User: How does a small helical binder grip a surface where charged arginines sit beside small alanines, serines and a histidine? The site belongs to a MarR family transcriptional regulator from Actinomycetes, and the design is an 88-residue minibinder.

Target: MADGVRWLDDAERAAWTGYRQMKRALDARVASELTADSGLSEPDYDVLSLLNDSAAPRWCIKDLGTRLLWSPSRTSHHLARMASRGLIDRFPCETDARGTDISLTATGRRAIETAAPAHVESVRRHFIDQLTPTDLADLARITSKVTAHLRSLGQQ

Starting binder: MSREQLIDKLENLFYDAFYDLKFKLAKFELGEISAEEYMEAFEEAMAALGAFAEENGFTYEFLMELFGDDLAELIFDYLEVKEEDENQ

The two are predicted to dock like this:
């Protein structure tokens, strides 16, 4: 016993590596199709869809980044690039001198509304429709369990 | 150049590389570029980041504070591709 490590057994290794390999392959395929269909990256899509589904006309960049699980630096950089492409507008935050608010532009709204149907179809074709209702229920249960554990670590 | 301006440049340098490397990782997964092409792009990006950090007095600890999870993600992706390439 080299180092007291509790190594994964065959079933544990298959689950872990399978999850990792599936995520990489799925992300690559879906992102490639999204870009080919719409010119949007997945981060572009995530921002635009969140803004489009929101009743609020403006978002604080900090709140958007928290919702997307992005660092402040990543959030600021990506939103600046989206703003330069005309997908969002940026405004000084009235309640926080250091803050920035953003809103969806008409161009950004058209982009997400145009992109969403094909993107959903890509996700269905490569993931959802490959799974049974039981598979989907198990996946929802499993991901909720692990996510809850990880979130409890961030609350300390 | 001010410290704040240098940090802005550091962030831009890193996140431009971050998104480029994620794009190239996807191309590698789809068979559009080789493992060697992806790994070379990673190594060049990290060298450029390291050179900029050294020239301007940014420590490794500061880079991890600023980019932590995103930098770890890039390193993990690289190591996985390298391991897969070595097993072929």
């Amino acid at each position: 016993m080299a180092d007291g490590v509790r190594w994964l057994d065959d079933a544990e290794r298959a689950a872990w590596t399978g999850y990792r390999q599936m995520k990489r392959a799925l992300d690559a395929r879906v992102a490639s199709e999204l870009t080919a269909d719409s010119g949007l990256s997945e981060p572009d899509y995530d921002v635009l869809s969140l803004l489009n589904d929101s009743a609020a006309p403006r978002w604080c960049i900090k709140d958007l980044g928290t919702r997307l699980l992005w660092s402040p630096s990543r959030t600021s950089h990506h939103l600046a690039r989206m703003a330069s492409r005309g997908l969002i507008d940026r405004f000084p935050c009235e309640t926080d001198a250091r803050g920035t608010d953003i809103s969806l532009t008409a161009t950004g709204r058209r982009a997400i509304e145009t992109a969403a149907p094909a993107h959903v179809e890509s996700v269905r074709r490569h993931f959802i429709d490959q799974l049974t209702p039981t598979d989907l229920a198990d996946l929802a249960r499993i991901t909720s369990k692990v996510t809850a554990h990880l979130r409890s670590l961030g609350q300390q | 150049m001010s410290r704040e301006q240098l940090i802005d440049k550091l962030e831009n340098l890193f996140y431009d590389a971050f998104y480029d490397l994620k794009f190239k990782l996807a191309k590698f997964e789809l068979g559009e570029i080789s493992a060697e092409e992806y790994m070379e792009a990673f190594e060049e990006a990290m060298a450029a980041l390291g050179a900029f950090a050294e020239e301007n007095g940014f420590t490794y600890e500061f880079l991890m504070e600023l980019f932590g999870d995103d930098l770890a993600e890039l390193i993990f992706d690289y190591l996985e591709v390298k391991e897969e390439d070595e097993n072929q």

Model: It has to match both charge and shape, since burying polar groups without partners is costly. All structures and binding outcomes here are computed rather than measured. Each mutant carries replacements in the binder and is compared with the parent, the best design so far.

User: Would a mutant with F to L at position 28, L to I at 30, E to A at 80 and E to K at 84 bind better or worse?

Model: Far worse, by prediction. In the parent, F28 grazes target R24, L30 rests on target A28 and R29, E80 forms salt bridges with target R20 and R24, and E84 also pairs with R24. The mutant has no reliable pose. Losing both acids beside the arginines may hurt, but no replacement is isolated.

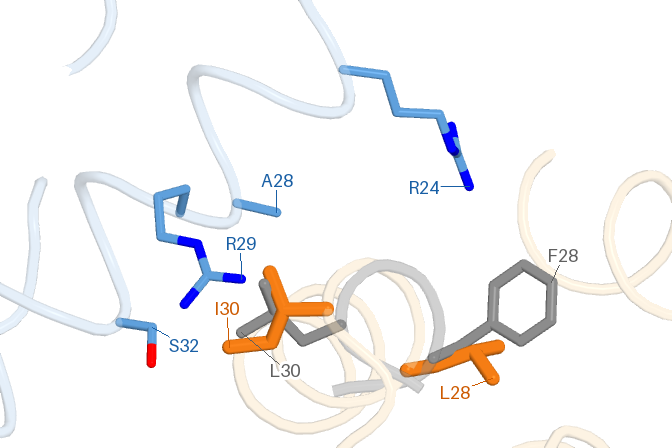
L to I at position 30 and F to L at 28 are shown with old side chains gray, new ones orange, and target R24, A28, R29 and S32 blue. Dashes in these pictures mark polar contacts in a single prediction; the description keeps to bonds found in a majority of the models.

User: Does the binder retain less affinity with D to S at position 16, L to S at 30 and E to Y at 84?

Model: Yes, its predicted affinity is much lower. The parent's D16 hydrogen-bonds to target H77 and pairs with target R81. The mutant cannot be placed confidently, perhaps because it gives up the charges at 16 and 84 along with leucine's nonpolar surface.

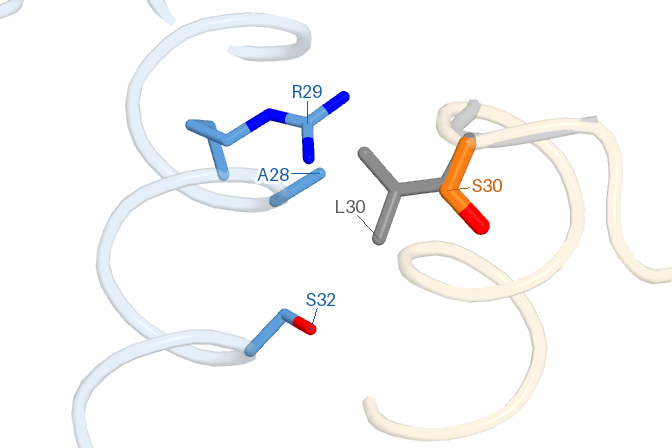
L to S at position 30 is laid onto the parent's pose beside target A28, R29 and S32.

User: What does A to D at position 26 do to binding strength?

Model: Predicted strength increases, and this mutant becomes the parent. Both side chains sit on helix 1 against target A28, so the contacts do not explain the gain. An added negative charge may suit the arginine-rich surroundings.

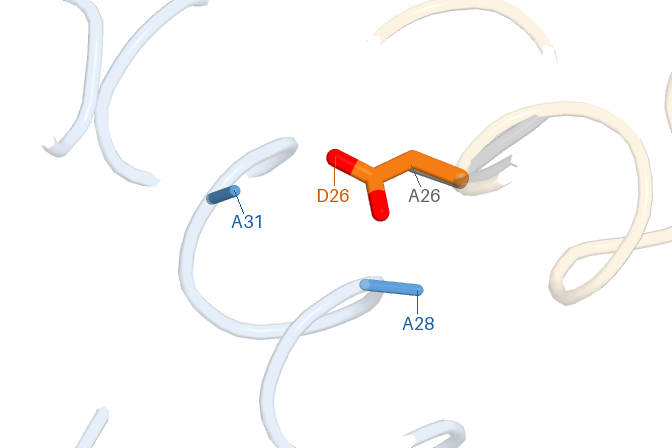
A to D at position 26 appears with target A28 and A31.

User: Could Y to E at position 15, Y to W at 19 and L to E at 30 give a tighter hold?

Model: No, the modelled hold is far looser. The parent's Y15 hydrogen-bonds to target S71 and lies across S73, R74 and H77. Its Y19 hydrogen-bonds to target R74 and touches P43, H77 and H78. No dependable pose remains, plausibly because packing is disturbed along much of helix 1.

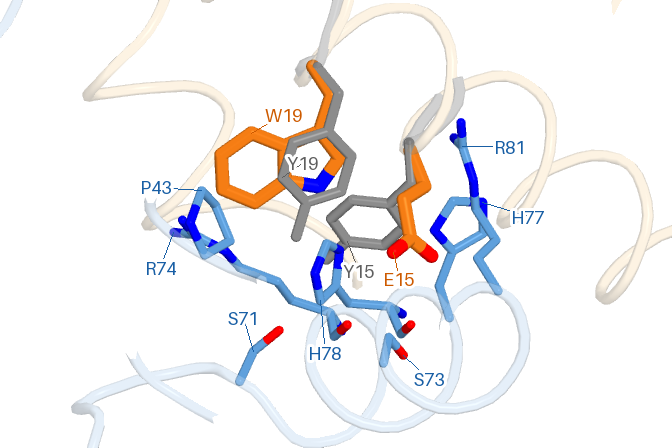
Y to W at position 19 and Y to E at 15 are overlaid on the parent's pose with target P43, S71, S73, R74, H77, H78 and R81.

User: Is E to Y at position 29, with D to F at 70 and V to Y at 81, a gain, a loss or neutral?

Model: A large predicted loss. The parent's E29 pairs with target R24, which its V81 only brushes, while D70 bonds to target S71 and R74. The mutant's placement is uncertain. Its aromatic rings cannot replace those salt bridges and may crowd the interface.

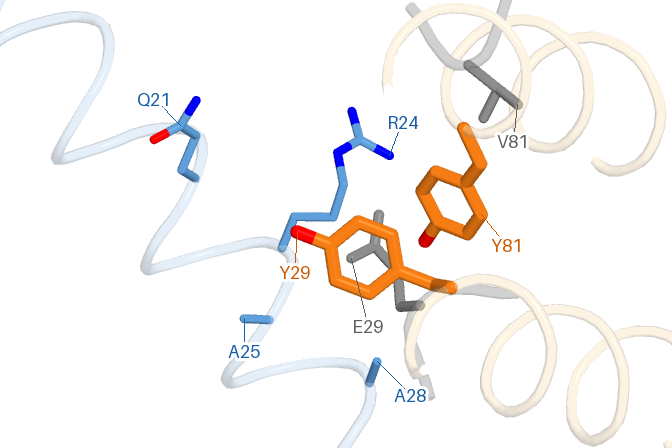
E to Y at position 29 and V to Y at 81 appear with target Q21, R24, A25 and A28.

User: Would D to S at position 16, D to E at 26 and E to K at 80 bind better or worse?

Model: Much worse in the prediction, with no trustworthy pose. The parent's D26 touches target A28, while D16 pairs with target R81 and E80 with target R20 and R24. Serine lacks the charge and lysine may repel the arginines, though any of the three replacements could be responsible.

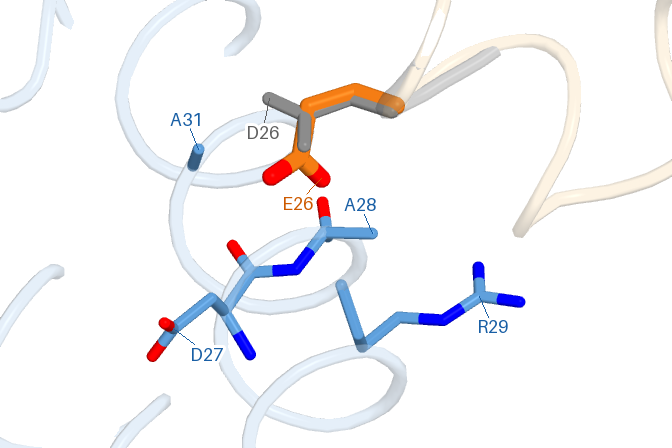
D to E at position 26 is laid onto the parent's pose near target D27, A28, R29 and A31.

User: Is less affinity retained with I to E at position 7, N to D at 12 and D to Q at 69?

Model: No, the computed affinity rises, and all three carry forward. Binder D12 hydrogen-bonds to target H77, which N12 only grazes in the parent, and Q69 gains contact with target S71. Position 7 stays off the interface. Elsewhere, the binder's L66 backbone bonds to target S73 and D70 settles against target R74, while binder E11, Y15 and D16 lose hydrogen bonds. The gain may reflect this overall rearrangement.

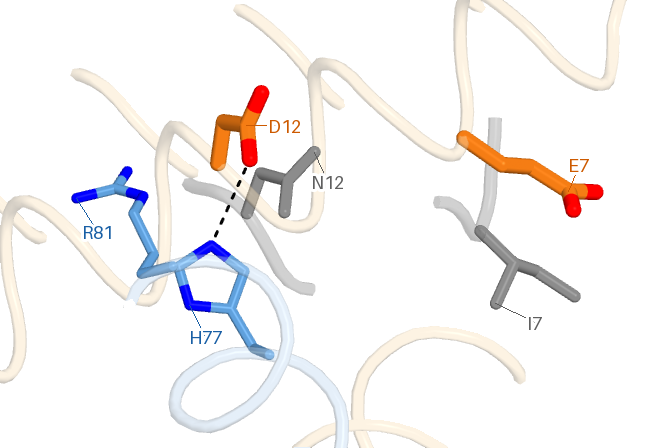
N to D at position 12 and I to E at 7 appear with target H77 and R81.

User: How does E to W at position 84 affect binding strength?

Model: Predicted strength is about the same, so the parent stays. Tryptophan gives up the salt bridge to target R24 and finds no lasting contact, suggesting that this bridge near the end of helix 3 is dispensable.

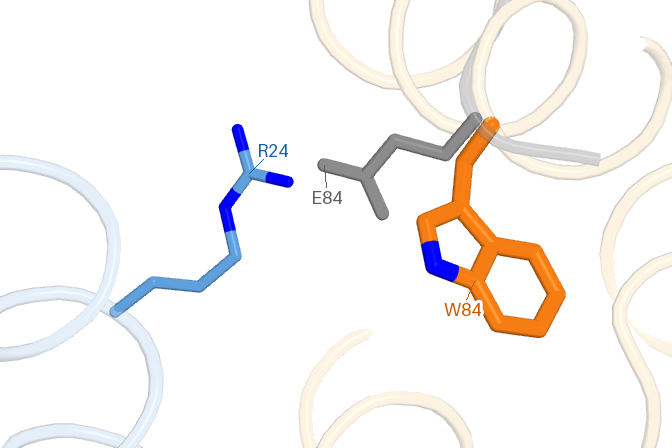
E to W at position 84 appears with target R24.

User: Could L to E at position 30 alone tighten the hold?

Model: No, the expected hold is far looser, with no clear pose. Leucine lies against target A28 and R29, and this spot seems to need its nonpolar bulk despite the nearby arginine. That fits the earlier losses involving serine and glutamate here, though the one involving isoleucine would need another explanation, such as shape or its companion replacements.

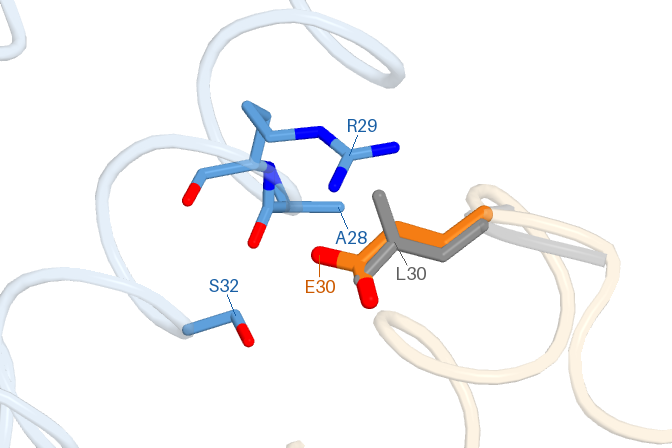
L to E at position 30 is overlaid on the parent's pose beside target A28, R29 and S32.

User: How would you label Y to D at position 19, L to K at 66 and Q to D at 69: gain, loss or neutral?

Model: Neutral by prediction, and the parent stays. Position 19 loses its hydrogen bond to target R74 and only skims H78. Position 66 loses its backbone bond to target S73, 69 leaves target S71, and binder D70 and E73 lose contacts with target R74. The contacts do not explain why this costs so little.

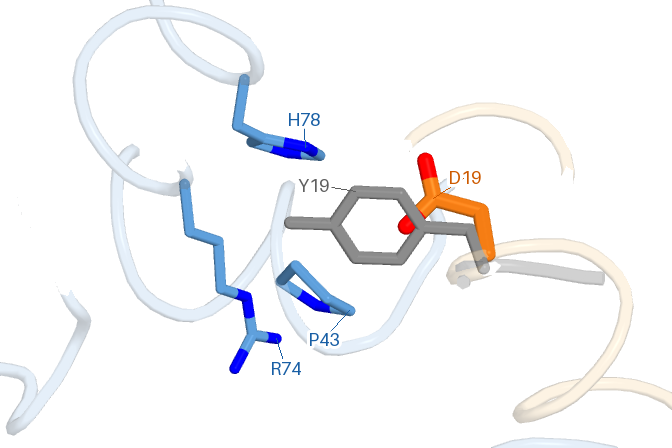
Y to D at position 19 appears with target P43, R74 and H78.

User: Would E to I at position 29, L to I at 66, F to Y at 67 and E to L at 86 bind better or worse?

Model: Better, as modelled, making this the new parent. I29 loses glutamate's salt bridge but still lies against target R24 and A28, so nonpolar contact may suffice there. I66 keeps the backbone bond to target S73, Y67 newly brushes that serine, and 86 stays clear. Binder Y15 gains a hydrogen bond to target S73, and E11 meets target H77. No single replacement can take the credit.

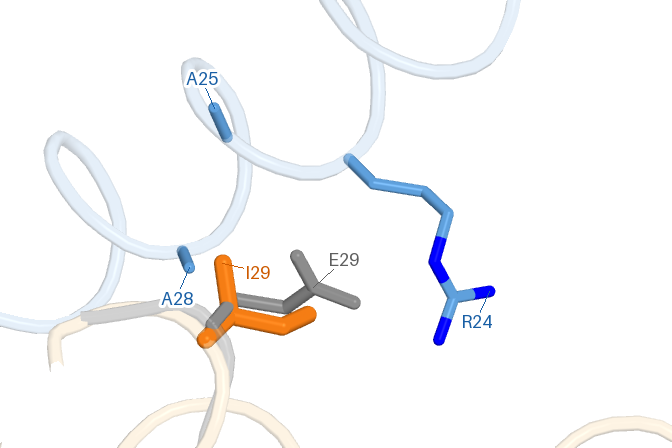
E to I at position 29 appears with target R24, A25 and A28.

User: Does a mutant with L to I at position 25, I to E at 29, D to G at 70 and E to Q at 80 retain less affinity?

Model: Yes, far less is predicted, and its pose is unresolved. Position 25 has no stable contact in the parent, and earlier parents tolerate E29. Suspicion therefore falls on losing D70, which touches target S71 and R74, and E80, which pairs with target R24. Glycine may also destabilize helix 3.

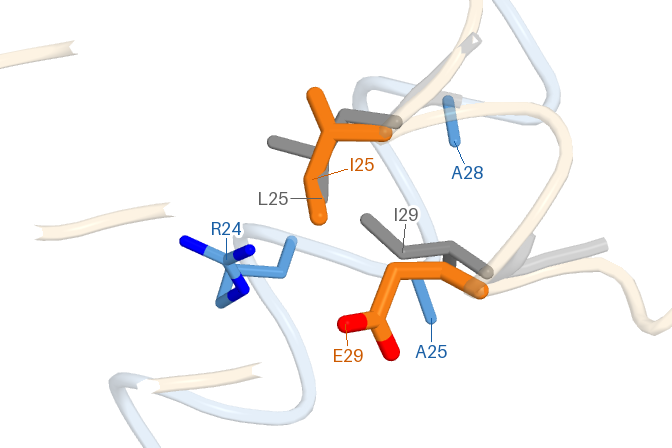
I to E at position 29 and L to I at 25 are laid onto the parent's pose near target R24, A25 and A28.

User: What is the impact of D to V at position 12, L to Q at 25 and D to N at 70?

Model: Computed binding strength drops sharply, leaving no reliable placement. Valine cannot reproduce D12's hydrogen bond to target H77, and asparagine removes the charge beside target S71 and R74. Either could matter, as could an effect of Q25 on the binder's own fold.

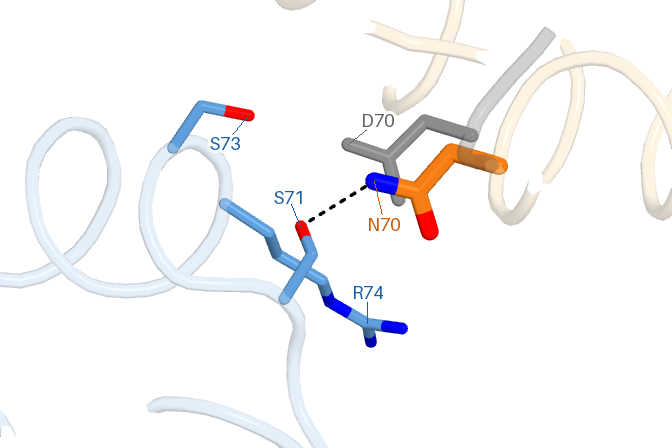
D to N at position 70 appears with target S71, S73 and R74.

User: Could F to Y at position 18 give a tighter hold?

Model: No, the predicted hold stays similar, and the parent is kept. Both rings rest on target R74, and tyrosine adds a hydrogen bond to it. Binder D70 and E73 lose contacts with the same arginine, which may cancel the benefit.

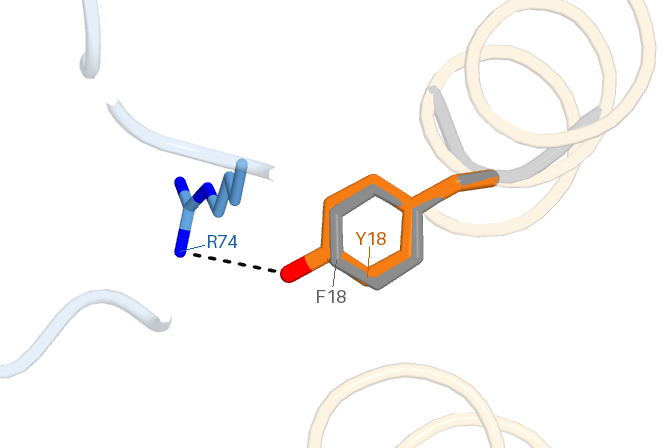
F to Y at position 18 appears with target R74.

User: Is D to E at position 26 alone a gain, a loss or neutral?

Model: A large loss in predicted binding. Aspartate sits against target A28, whereas the glutamate mutant has no convincing pose. The charge is unchanged and alanine is tolerated, so the likely problem is a longer side chain in a tight space.

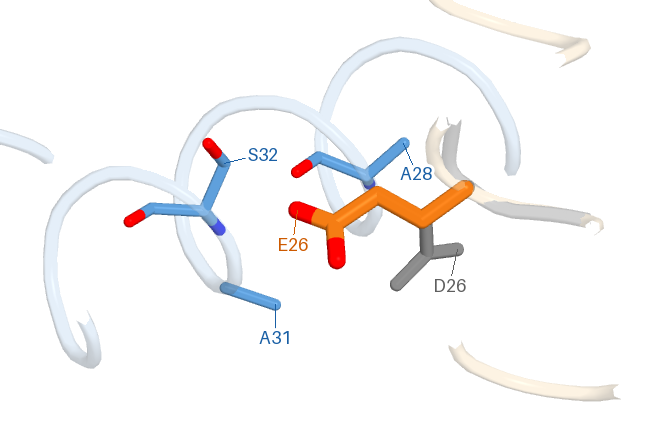
D to E at position 26 is overlaid on the parent's pose with target A28, A31 and S32.

User: Would E to A at position 11, Y to D at 19 and F to Y at 42 bind better or worse?

Model: Better, the prediction says, and all three are kept. A11 only grazes target H77, where E11 rests against it, and D19 gives up tyrosine's hydrogen bond and packing with target H78. Position 42, on helix 2, has no stable target contact either way. Binder I66 also loses its bond to target S73, and D70 and E73 lose contacts with target R74. These losses leave the improvement unexplained.

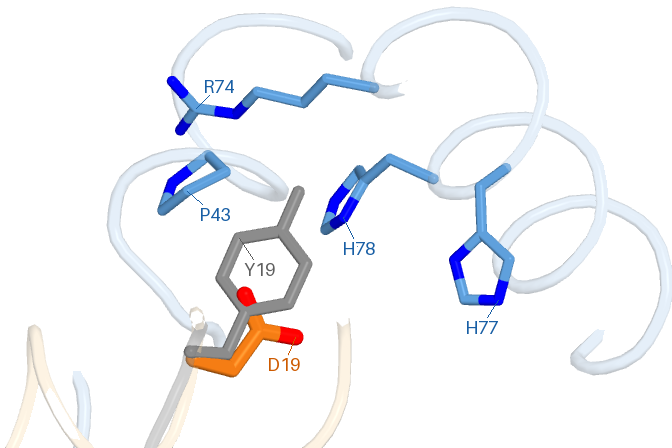
Y to D at position 19 appears with target P43, R74, H77 and H78.

User: Is less affinity retained with K to M at position 9, S to T at 34 and E to A at 54?

Model: No, the expected affinity is about the same, and the parent stays. These positions lie on helix 1, a loop and helix 2, and none engages the target steadily before or after.

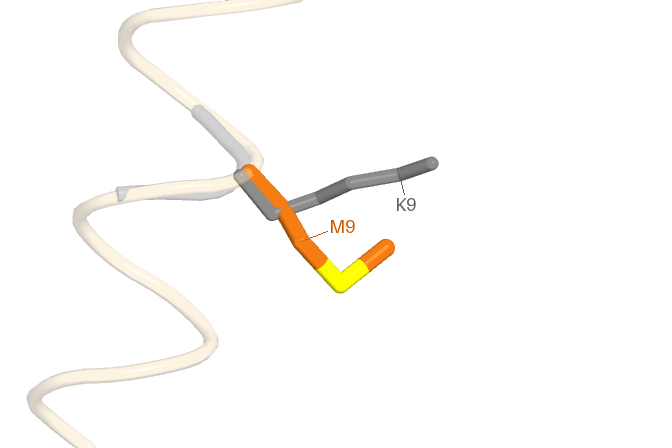
K to M at position 9 is shown with no target residue close enough to draw.

User: Which design is best overall?

Model: The current parent, whose predicted binding is far better than the start's, with a confidently modelled interface. It carries E7, A11, D12, D19, D26, I29, Y42, I66, Y67, Q69 and L86.

Final binder: MSREQLEDKLADLFYDAFDDLKFKLDKFILGEISAEEYMEAYEEAMAALGAFAEENGFTYEFLMEIYGQDLAELIFDYLEVKEEDLNQ

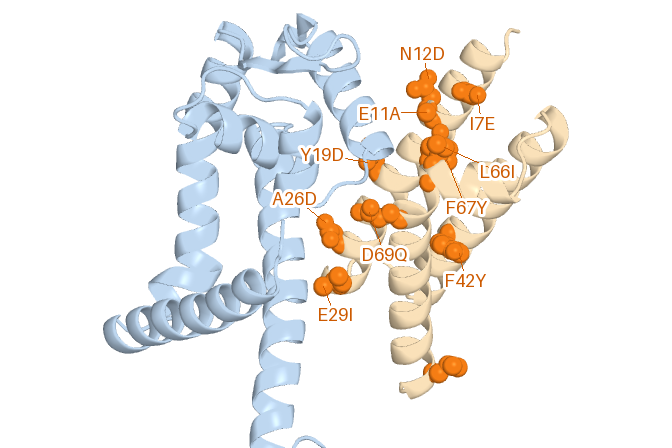
The final complex shows the target in pale blue and the binder in pale orange, with side chains that differ from the start as orange spheres.

User: What does this target want from a binder?

Model: The predictions favor acids and close packing along helices 1 and 3. Binder D12 and D16 pair with target R81, with D12 also bonding to H77. Binder D70 and Q69 meet target S71, and E80 pairs with target R20. Aromatic Y15 and F18 cover target R74, with Y15 also reaching S73 and H77. Support for most of these comes from contacts and combined replacements, so their individual weights are uncertain.

The clearest preferences surround target A28: a short side chain at binder position 26, preferably aspartate, and nonpolar leucine at 30, with I29 fitting alongside. The predictions favor avoiding glutamate at 26 or 30 and, less certainly, keeping the acids at 70 and 80, while the salt bridge from 84 appears optional.